Biochemist: The target is the bifunctional hydroxymethylpyrimidine kinase/phosphomethylpyrimidine kinase of the Brucella/Ochrobactrum group, possibly just one domain of it.

Target sequence: MIETSRYIVSGYLGSRANGDVVAAFVERARQINSDIIYICDPVMGDSNLGVFVADQVVECICNELVPLAGVLTPYQFEVRLIARGQPWNWTQLDATVRQIQMLRNARLVVTGCTLDHTPNGSLENIVFEEDLLQTFRQLALR

Starting minibinder: EEEEVEVEVEEEEEVEDEELKEWYKEKINFYVPIIKLLEPSATKIKFTQLNDLLPPNAMLYVVEV

Predicted starting complex, target first:
């Protein structure tokens, strides 16, 4: 199964121990299949609830899982946690994303964005690839 | 995009909680567009949830294309 897989995806963890299991699994999987790409969905919080995981989970995600990831899919709020609280806004989107990619070298998908042209009841995901900003729509489930 | 891609979801262990099963479905639908961006020529995407390694409320998948 790992030998023929292309991606590992992790999402909500619940505990630091579960995060440690994920990190170990990713490391072992890459020893078996060096082509496998880890997609980290760093579920830690949102602007409505704030951080809703334990501090140890935030530390595990930011210090252990994010460095392993080839792709990150944070909410805008979670980008700020990973970037250590640096500002995030649409007028400085390029600068903010560039700092994260410089530190982590991962492809970034900022999720759950509501842009001016986003239909009601929908959210858009923004993919940052070098100098190109791309969006794609996803049905919002709030 | 999603209309060109068949998605399969497989669990290594059956999920007993229907609310939790529905939550997984919602998250899979979130990850499919991202996988399709990475694999634009893929015609099938298969998620296998590794709920033997983690409790059912934690999310860990391997993905085959």
């Amino acid at each position: 199964m790992i030998e023929t897989s292309r991606y590992i995806v992790s999402g909500y963890l619940g505990s630091r121990a579960n995060g440690d299991v994920v990190a170990a699994f990713v490391e072992r999987a890459r020893q078996i299949n060096s082509d496998i790409i880890y997609i980290c969905d760093p579920v830690m919080g949102d602007s409505n609830l704030g951080v809703f995981v334990a501090d140890q989970v935030v530390e595990c995600i930011c210090n252990e899982l994010v460095p392993l990831a080839g792709v990150l899919t944070p909410y805008q709020f979670e980008v700020r946690l990973i970037a250590r609280g640096q500002p995030w806004n649409w007028t400085q989107l390029d600068a903010t994303v560039r700092q994260i990619q410089m530190l982590r070298n991962a492809r970034l998908v900022v999720t759950g964005c509501t842009l001016d042209h986003t239909p009601n009841g929908s959210l858009e995901n923004i993919v940052f690839e070098e100098d190109l900003l791309q969006t794609f729509r996803q049905l919002a489930l709030r | 995009e999603e209309e060109e891609v068949e998605v399969e979801v497989e669990e290594e262990e059956e999920v007993e909680d229907e609310e939790l099963k529905e939550w997984y479905k919602e998250k899979i639908n979130f990850y499919v567009p991202i996988i399709k961006l990475l694999e634009p020529s893929a015609t099938k995407i298969k998620f296998t949830q590794l709920n033997d390694l983690l409790p059912p409320n934690a999310m860990l998948y391997v993905v085959e294309v």

Structural biologist: Every structure and binding effect here is computed rather than measured.

Biochemist: The first trial is E64D. In the binder's last strand, E64 hydrogen-bonds to target T4 and touches S5. Could this cost the binder some grip?

Structural biologist: No, the predicted grip stays as before. The shorter aspartate hydrogen-bonds to S5 instead, apparently an even trade. The starting design remains the parent.

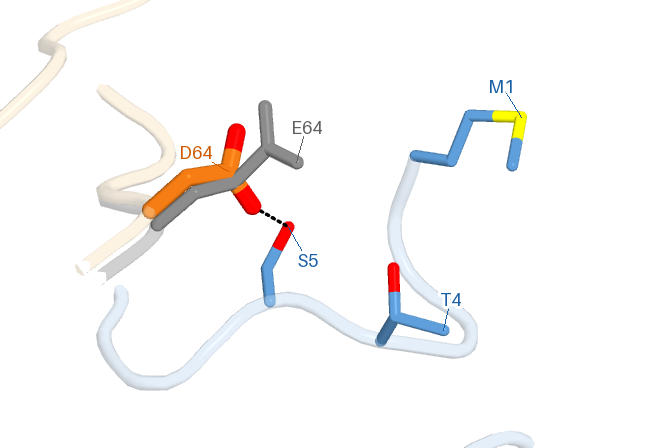
E64D beside target M1, T4 and S5, with the old side chain gray, the new one orange and target residues blue. Here and below, any dashes link polar atoms that lie close in one sampled model; the description keeps to bonds found in a majority of the models.

Biochemist: Take E39Q, L53K and V63Y together. Loop residue E39 forms a salt bridge with target R6 and hydrogen-bonds to Y7, while L53 rests on target F25. Strand residue V63 pairs its backbone with target R6 and Y7 and leans on Y7. Would this variant improve on the parent?

Structural biologist: No, a large predicted setback. Q39 loses the salt bridge, K53 still meets F25, and Y63 keeps the pairing while also reaching target V9. This trial alone cannot assign the blame.

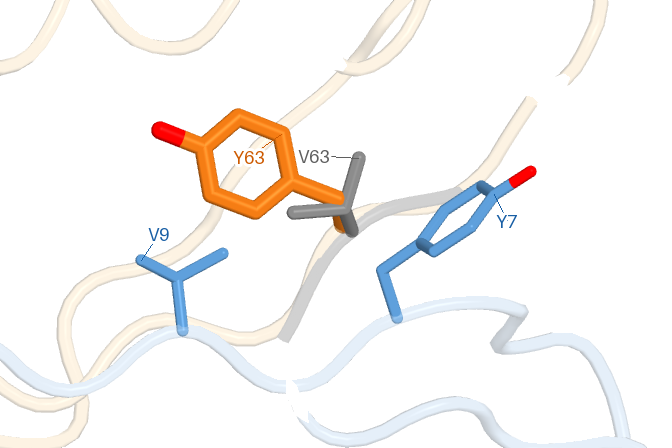
V63Y with target Y7 and V9.

Biochemist: K27, on the binder's helix, forms a salt bridge with target D41. Would binding be better or worse after K27A?

Structural biologist: Neither, it is predicted to be similar. Alanine makes no lasting contact, so the bridge seems dispensable, perhaps because water competes well for both charges.

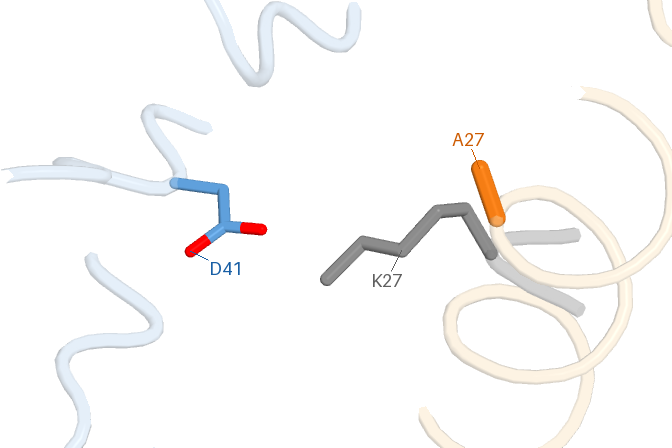
K27A with target D41.

Biochemist: Further along the helix, L38 nestles against target Y7, V71 and R107. Tell me what L38F does to affinity.

Structural biologist: Leaves it about unchanged, by prediction. The ring keeps V71 and R107 but gives up Y7. Either hydrophobic shape seems to serve.

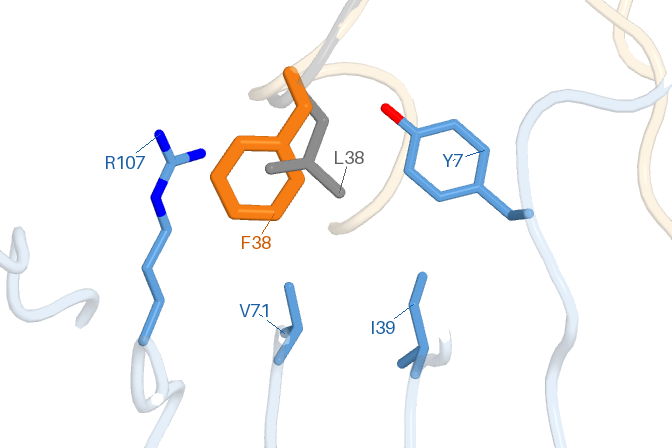
L38F among target Y7, I39, V71 and R107.

Biochemist: V62, in the last strand, touches target F25. If we make V62L, do we lose affinity?

Structural biologist: No, predicted affinity is kept. Leucine also reaches target M1, I2 and S5, without benefit, possibly because a chain end is too mobile to offer much support.

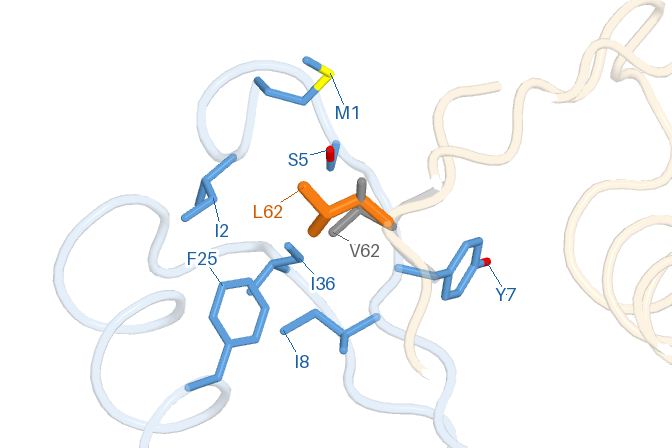
V62L with nearby target residues, including M1, I2, S5 and F25.

Biochemist: Helix residue Y31 lies against target V9 and D41 and hydrogen-bonds to D41. Could Y31G weaken the binder's hold?

Structural biologist: Yes, the modelled hold loosens. Glycine retains none of those contacts. Losing both ring and hydroxyl probably matters, though glycine may also destabilize the helix. We keep the tyrosine.

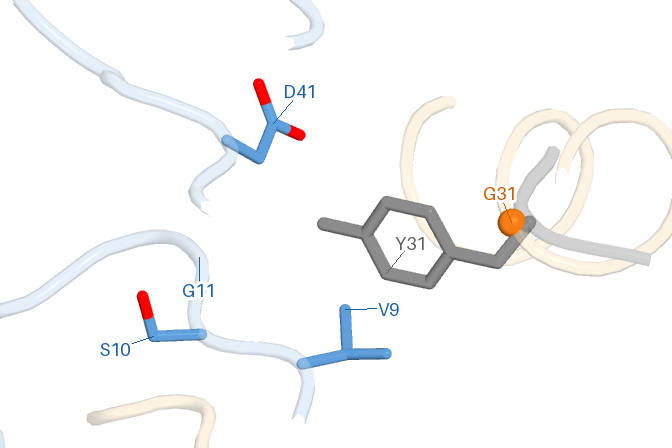
Y31G with target V9, S10, G11 and D41.

Biochemist: Now E26I, F30M and V62A. On the helix, E26 has no stable partner and F30 covers target T73 and T111; V62 meets target F25. Would swapping the parent for this variant be an improvement?

Structural biologist: No, the prediction is a lateral change. I26 finds no partner either, M30 keeps only T111, and A62 just grazes the target's first few residues. Binder W23 gains target V43, so losses and gains may offset each other.

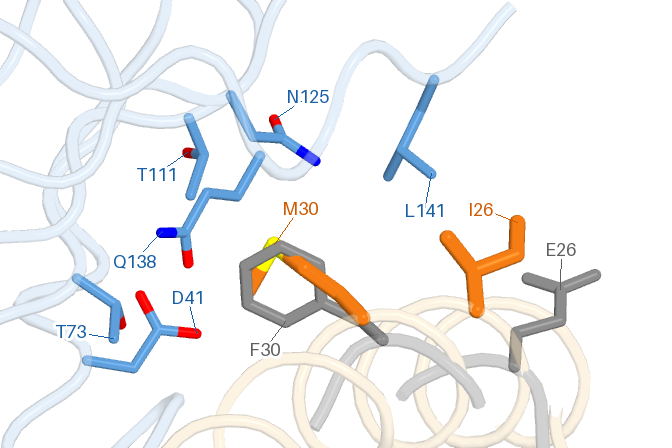
F30M and E26I with surrounding target residues, including D41, T73 and T111.

Biochemist: What about E39Q alone? The glutamate bridges to target R6, and both touches and hydrogen-bonds to Y7. Better or worse?

Structural biologist: Neither, binding is expected to be similar. Glutamine keeps only the hydrogen bond to Y7. The charge looks optional, which shifts suspicion for the earlier triple mutant toward L53K or V63Y.

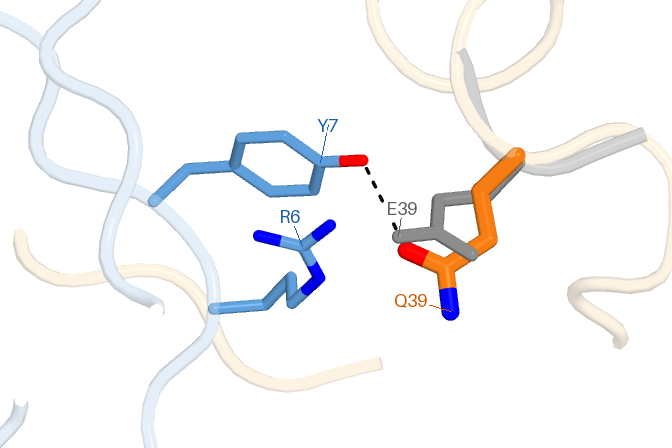
E39Q with target R6 and Y7.

Biochemist: Helix residue N29 makes no persistent contact with the target. What does N29Q do to affinity?

Structural biologist: Leaves the computed affinity much the same. Glutamine stays clear of the target too. Binder K27 loses its bridge to target D41, again without evident cost.

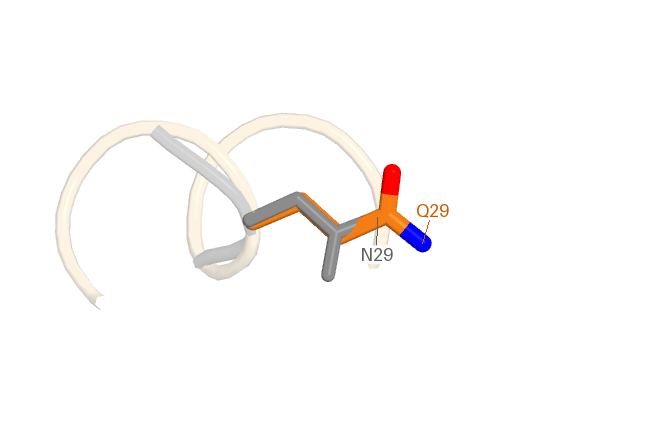
N29Q, with no target residue near enough to draw.

Biochemist: V63 pairs with the target backbone at R6 and Y7, its side chain against Y7. If we make V63H alone, do we lose affinity?

Structural biologist: Yes, predicted affinity falls sharply. Histidine preserves the pairing and the Y7 contact, but binder L60 loses target F25 and binder E64 loses its bond to T4. A larger, more polar side chain may unsettle the strand.

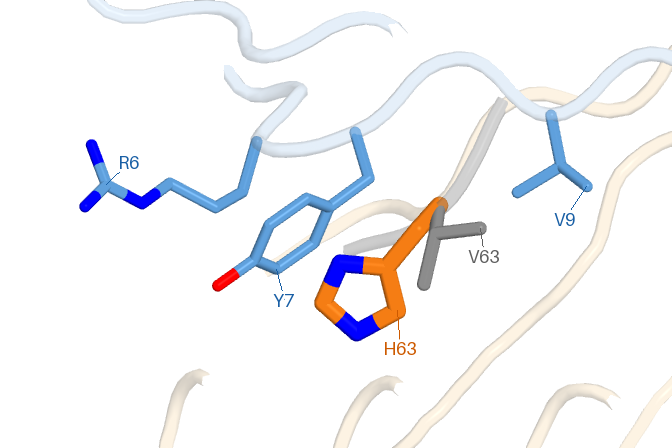
V63H with target R6, Y7 and V9.

Biochemist: Loop residue L54 sits against N18 and V21 on a target helix. Could L54M cost some grip?

Structural biologist: No, the grip holds steady in the model. Flexible methionine keeps those partners and adds target V22, but the extra reach seems to earn nothing.

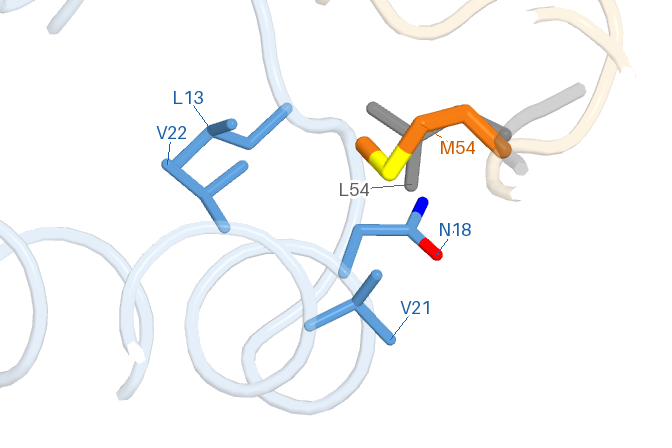
L54M with target L13, N18, V21 and V22.

Biochemist: Consider V63Q, replacing that valine against target Y7. Would it improve on the parent?

Structural biologist: No, a major setback is predicted. The backbone bonds and Y7 contact survive, so the contacts explain little. Tyrosine, histidine and glutamine are all larger and more polar than valine, and lack its branching next to the backbone, which favors strands. I infer that this site prefers a compact, branched hydrophobic residue.

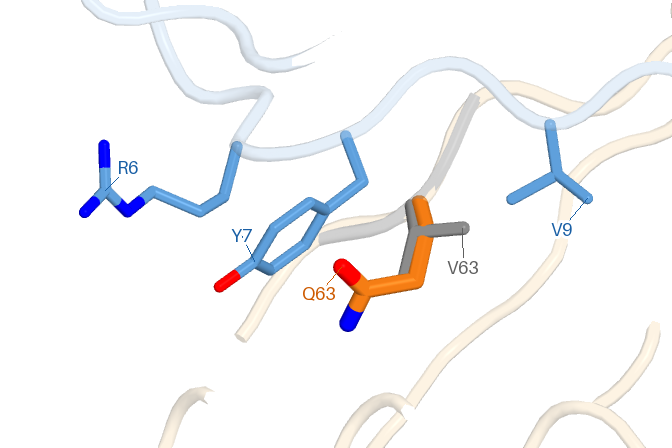
V63Q with target R6, Y7 and V9.

Biochemist: Next come I35L, E39V and M59L. Helix residue I35 touches target Y7, and E39 engages R6 and Y7. Strand residue M59 pairs with the target backbone at G11 and Y12 and lies over G11. Would binding be better or worse?

Structural biologist: Neither, it should be similar by prediction. L35 and L59 keep their predecessors' contacts, while V39 simply rests against R6 and Y7. Even the hydrogen bond from position 39 appears dispensable in this combination.

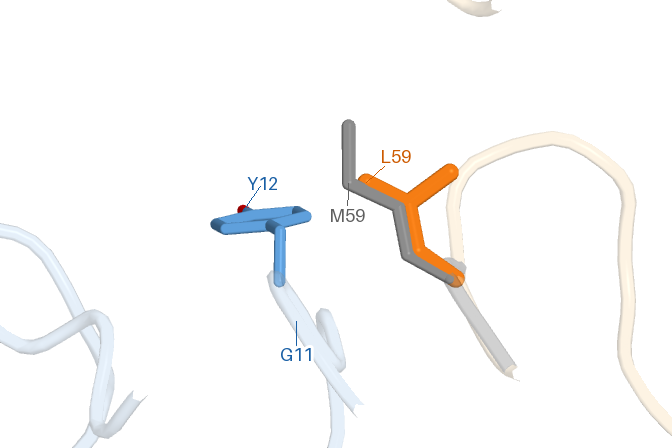
M59L with target G11 and Y12.

Biochemist: Now combine A42V, P55G and M59L. In the loops, A42 has no regular partner and P55 touches target N18; M59 pairs with target G11 and Y12. Tell me what happens to affinity.

Structural biologist: It rises in the prediction, and this becomes the parent. Neither V42 nor G55 holds a target contact, and L59 keeps the pairing. Binder L54 gains target V22, while K27 loses its salt bridge. Glycine might let the loop settle differently, but no mutation is isolated, and the contacts give no clear explanation.

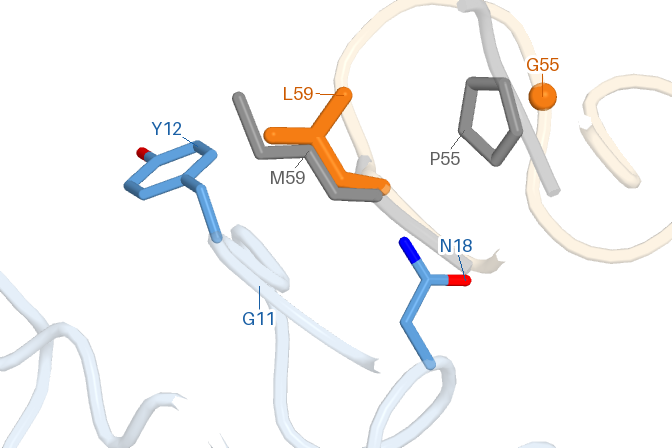
M59L and P55G with target G11, Y12 and N18.

Biochemist: On that parent, take A58T, L59H and Y61F. A58 touches target L13, L59 pairs with G11 and Y12, and Y61 pairs with and leans on target V9. Do we lose affinity?

Structural biologist: No, modelled affinity is kept. Those contacts persist, and H59 also touches target Y12 and hydrogen-bonds to its backbone. With no net gain, the parent stays. The Y61 hydroxyl seems unnecessary, at least in this combination.

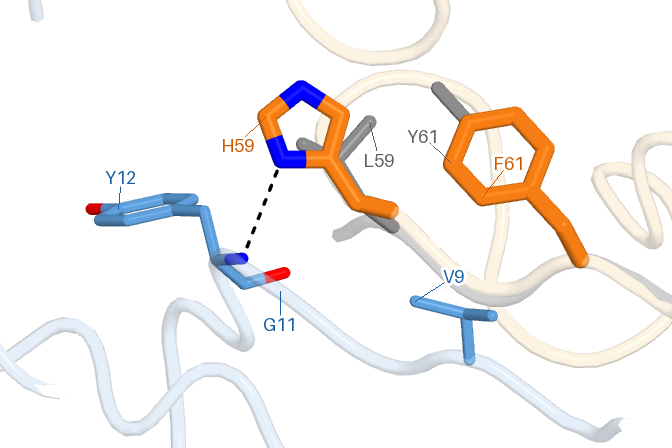
L59H and Y61F with target V9, G11 and Y12.

Biochemist: The parent's L54 touches target N18, V21 and V22. Could L54V cost the binder some grip?

Structural biologist: No, the predicted grip tightens, so we carry it forward. Valine gives up V21 and V22 but stays against N18 and gains a backbone hydrogen bond to it. A shorter side chain may let the loop approach more closely, which would fit the lack of gain from methionine on the earlier parent.

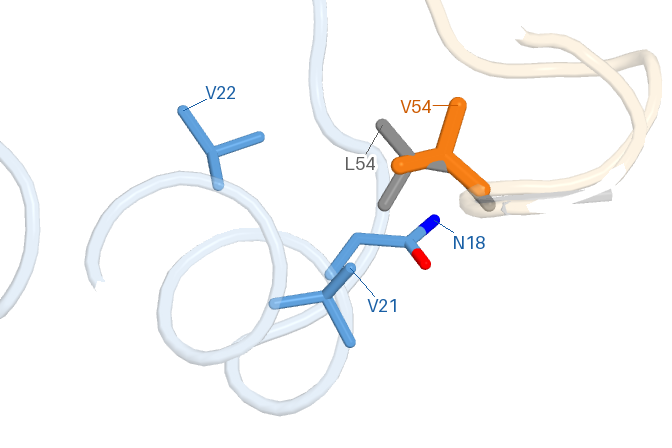
L54V with target N18, V21 and V22.

Biochemist: Which design comes out best overall?

Structural biologist: The one carrying A42V, L54V, P55G and M59L. It is predicted to bind better than the start, with a confidently modelled interface.

Final sequence: EEEEVEVEVEEEEEVEDEELKEWYKEKINFYVPIIKLLEPSVTKIKFTQLNDLVGPNALLYVVEV

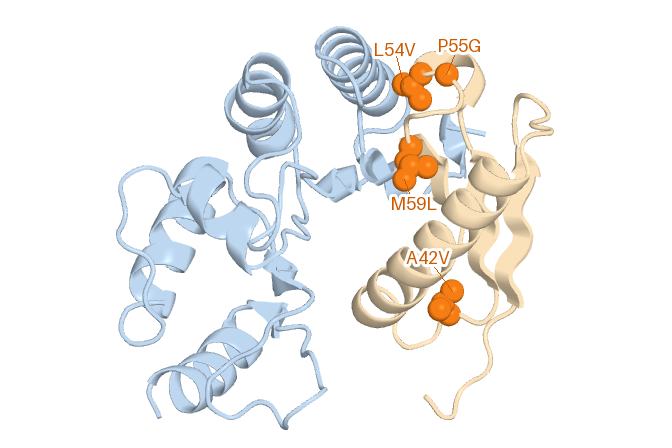
The final complex, with the target pale blue, the binder pale orange and side chains that differ from the start as orange spheres.

Biochemist: So what does this target want from a binder?

Structural biologist: The predictions favor a strand, binder positions 59 to 63, pairing with the target backbone between R6 and Y12. It does best with compact, hydrophobic V63 against target Y7, and accepts either tyrosine or phenylalanine at 61, over V9. Alongside, the helix supplies Y31 to target V9 and D41, and hydrophobic residues at 35 and 38 near Y7. Binder L50, L53 and V62 cover target F25, though their individual importance is unsettled. Beside target N18, the favored loop has valine at 54, in a design that also carries G55.

The salt bridges from binder K27 and E39 each look optional, and longer side chains at 54 or 62 add contacts without predicted gain. The changes to avoid are larger, more polar residues at 63 and stripping Y31 down to glycine.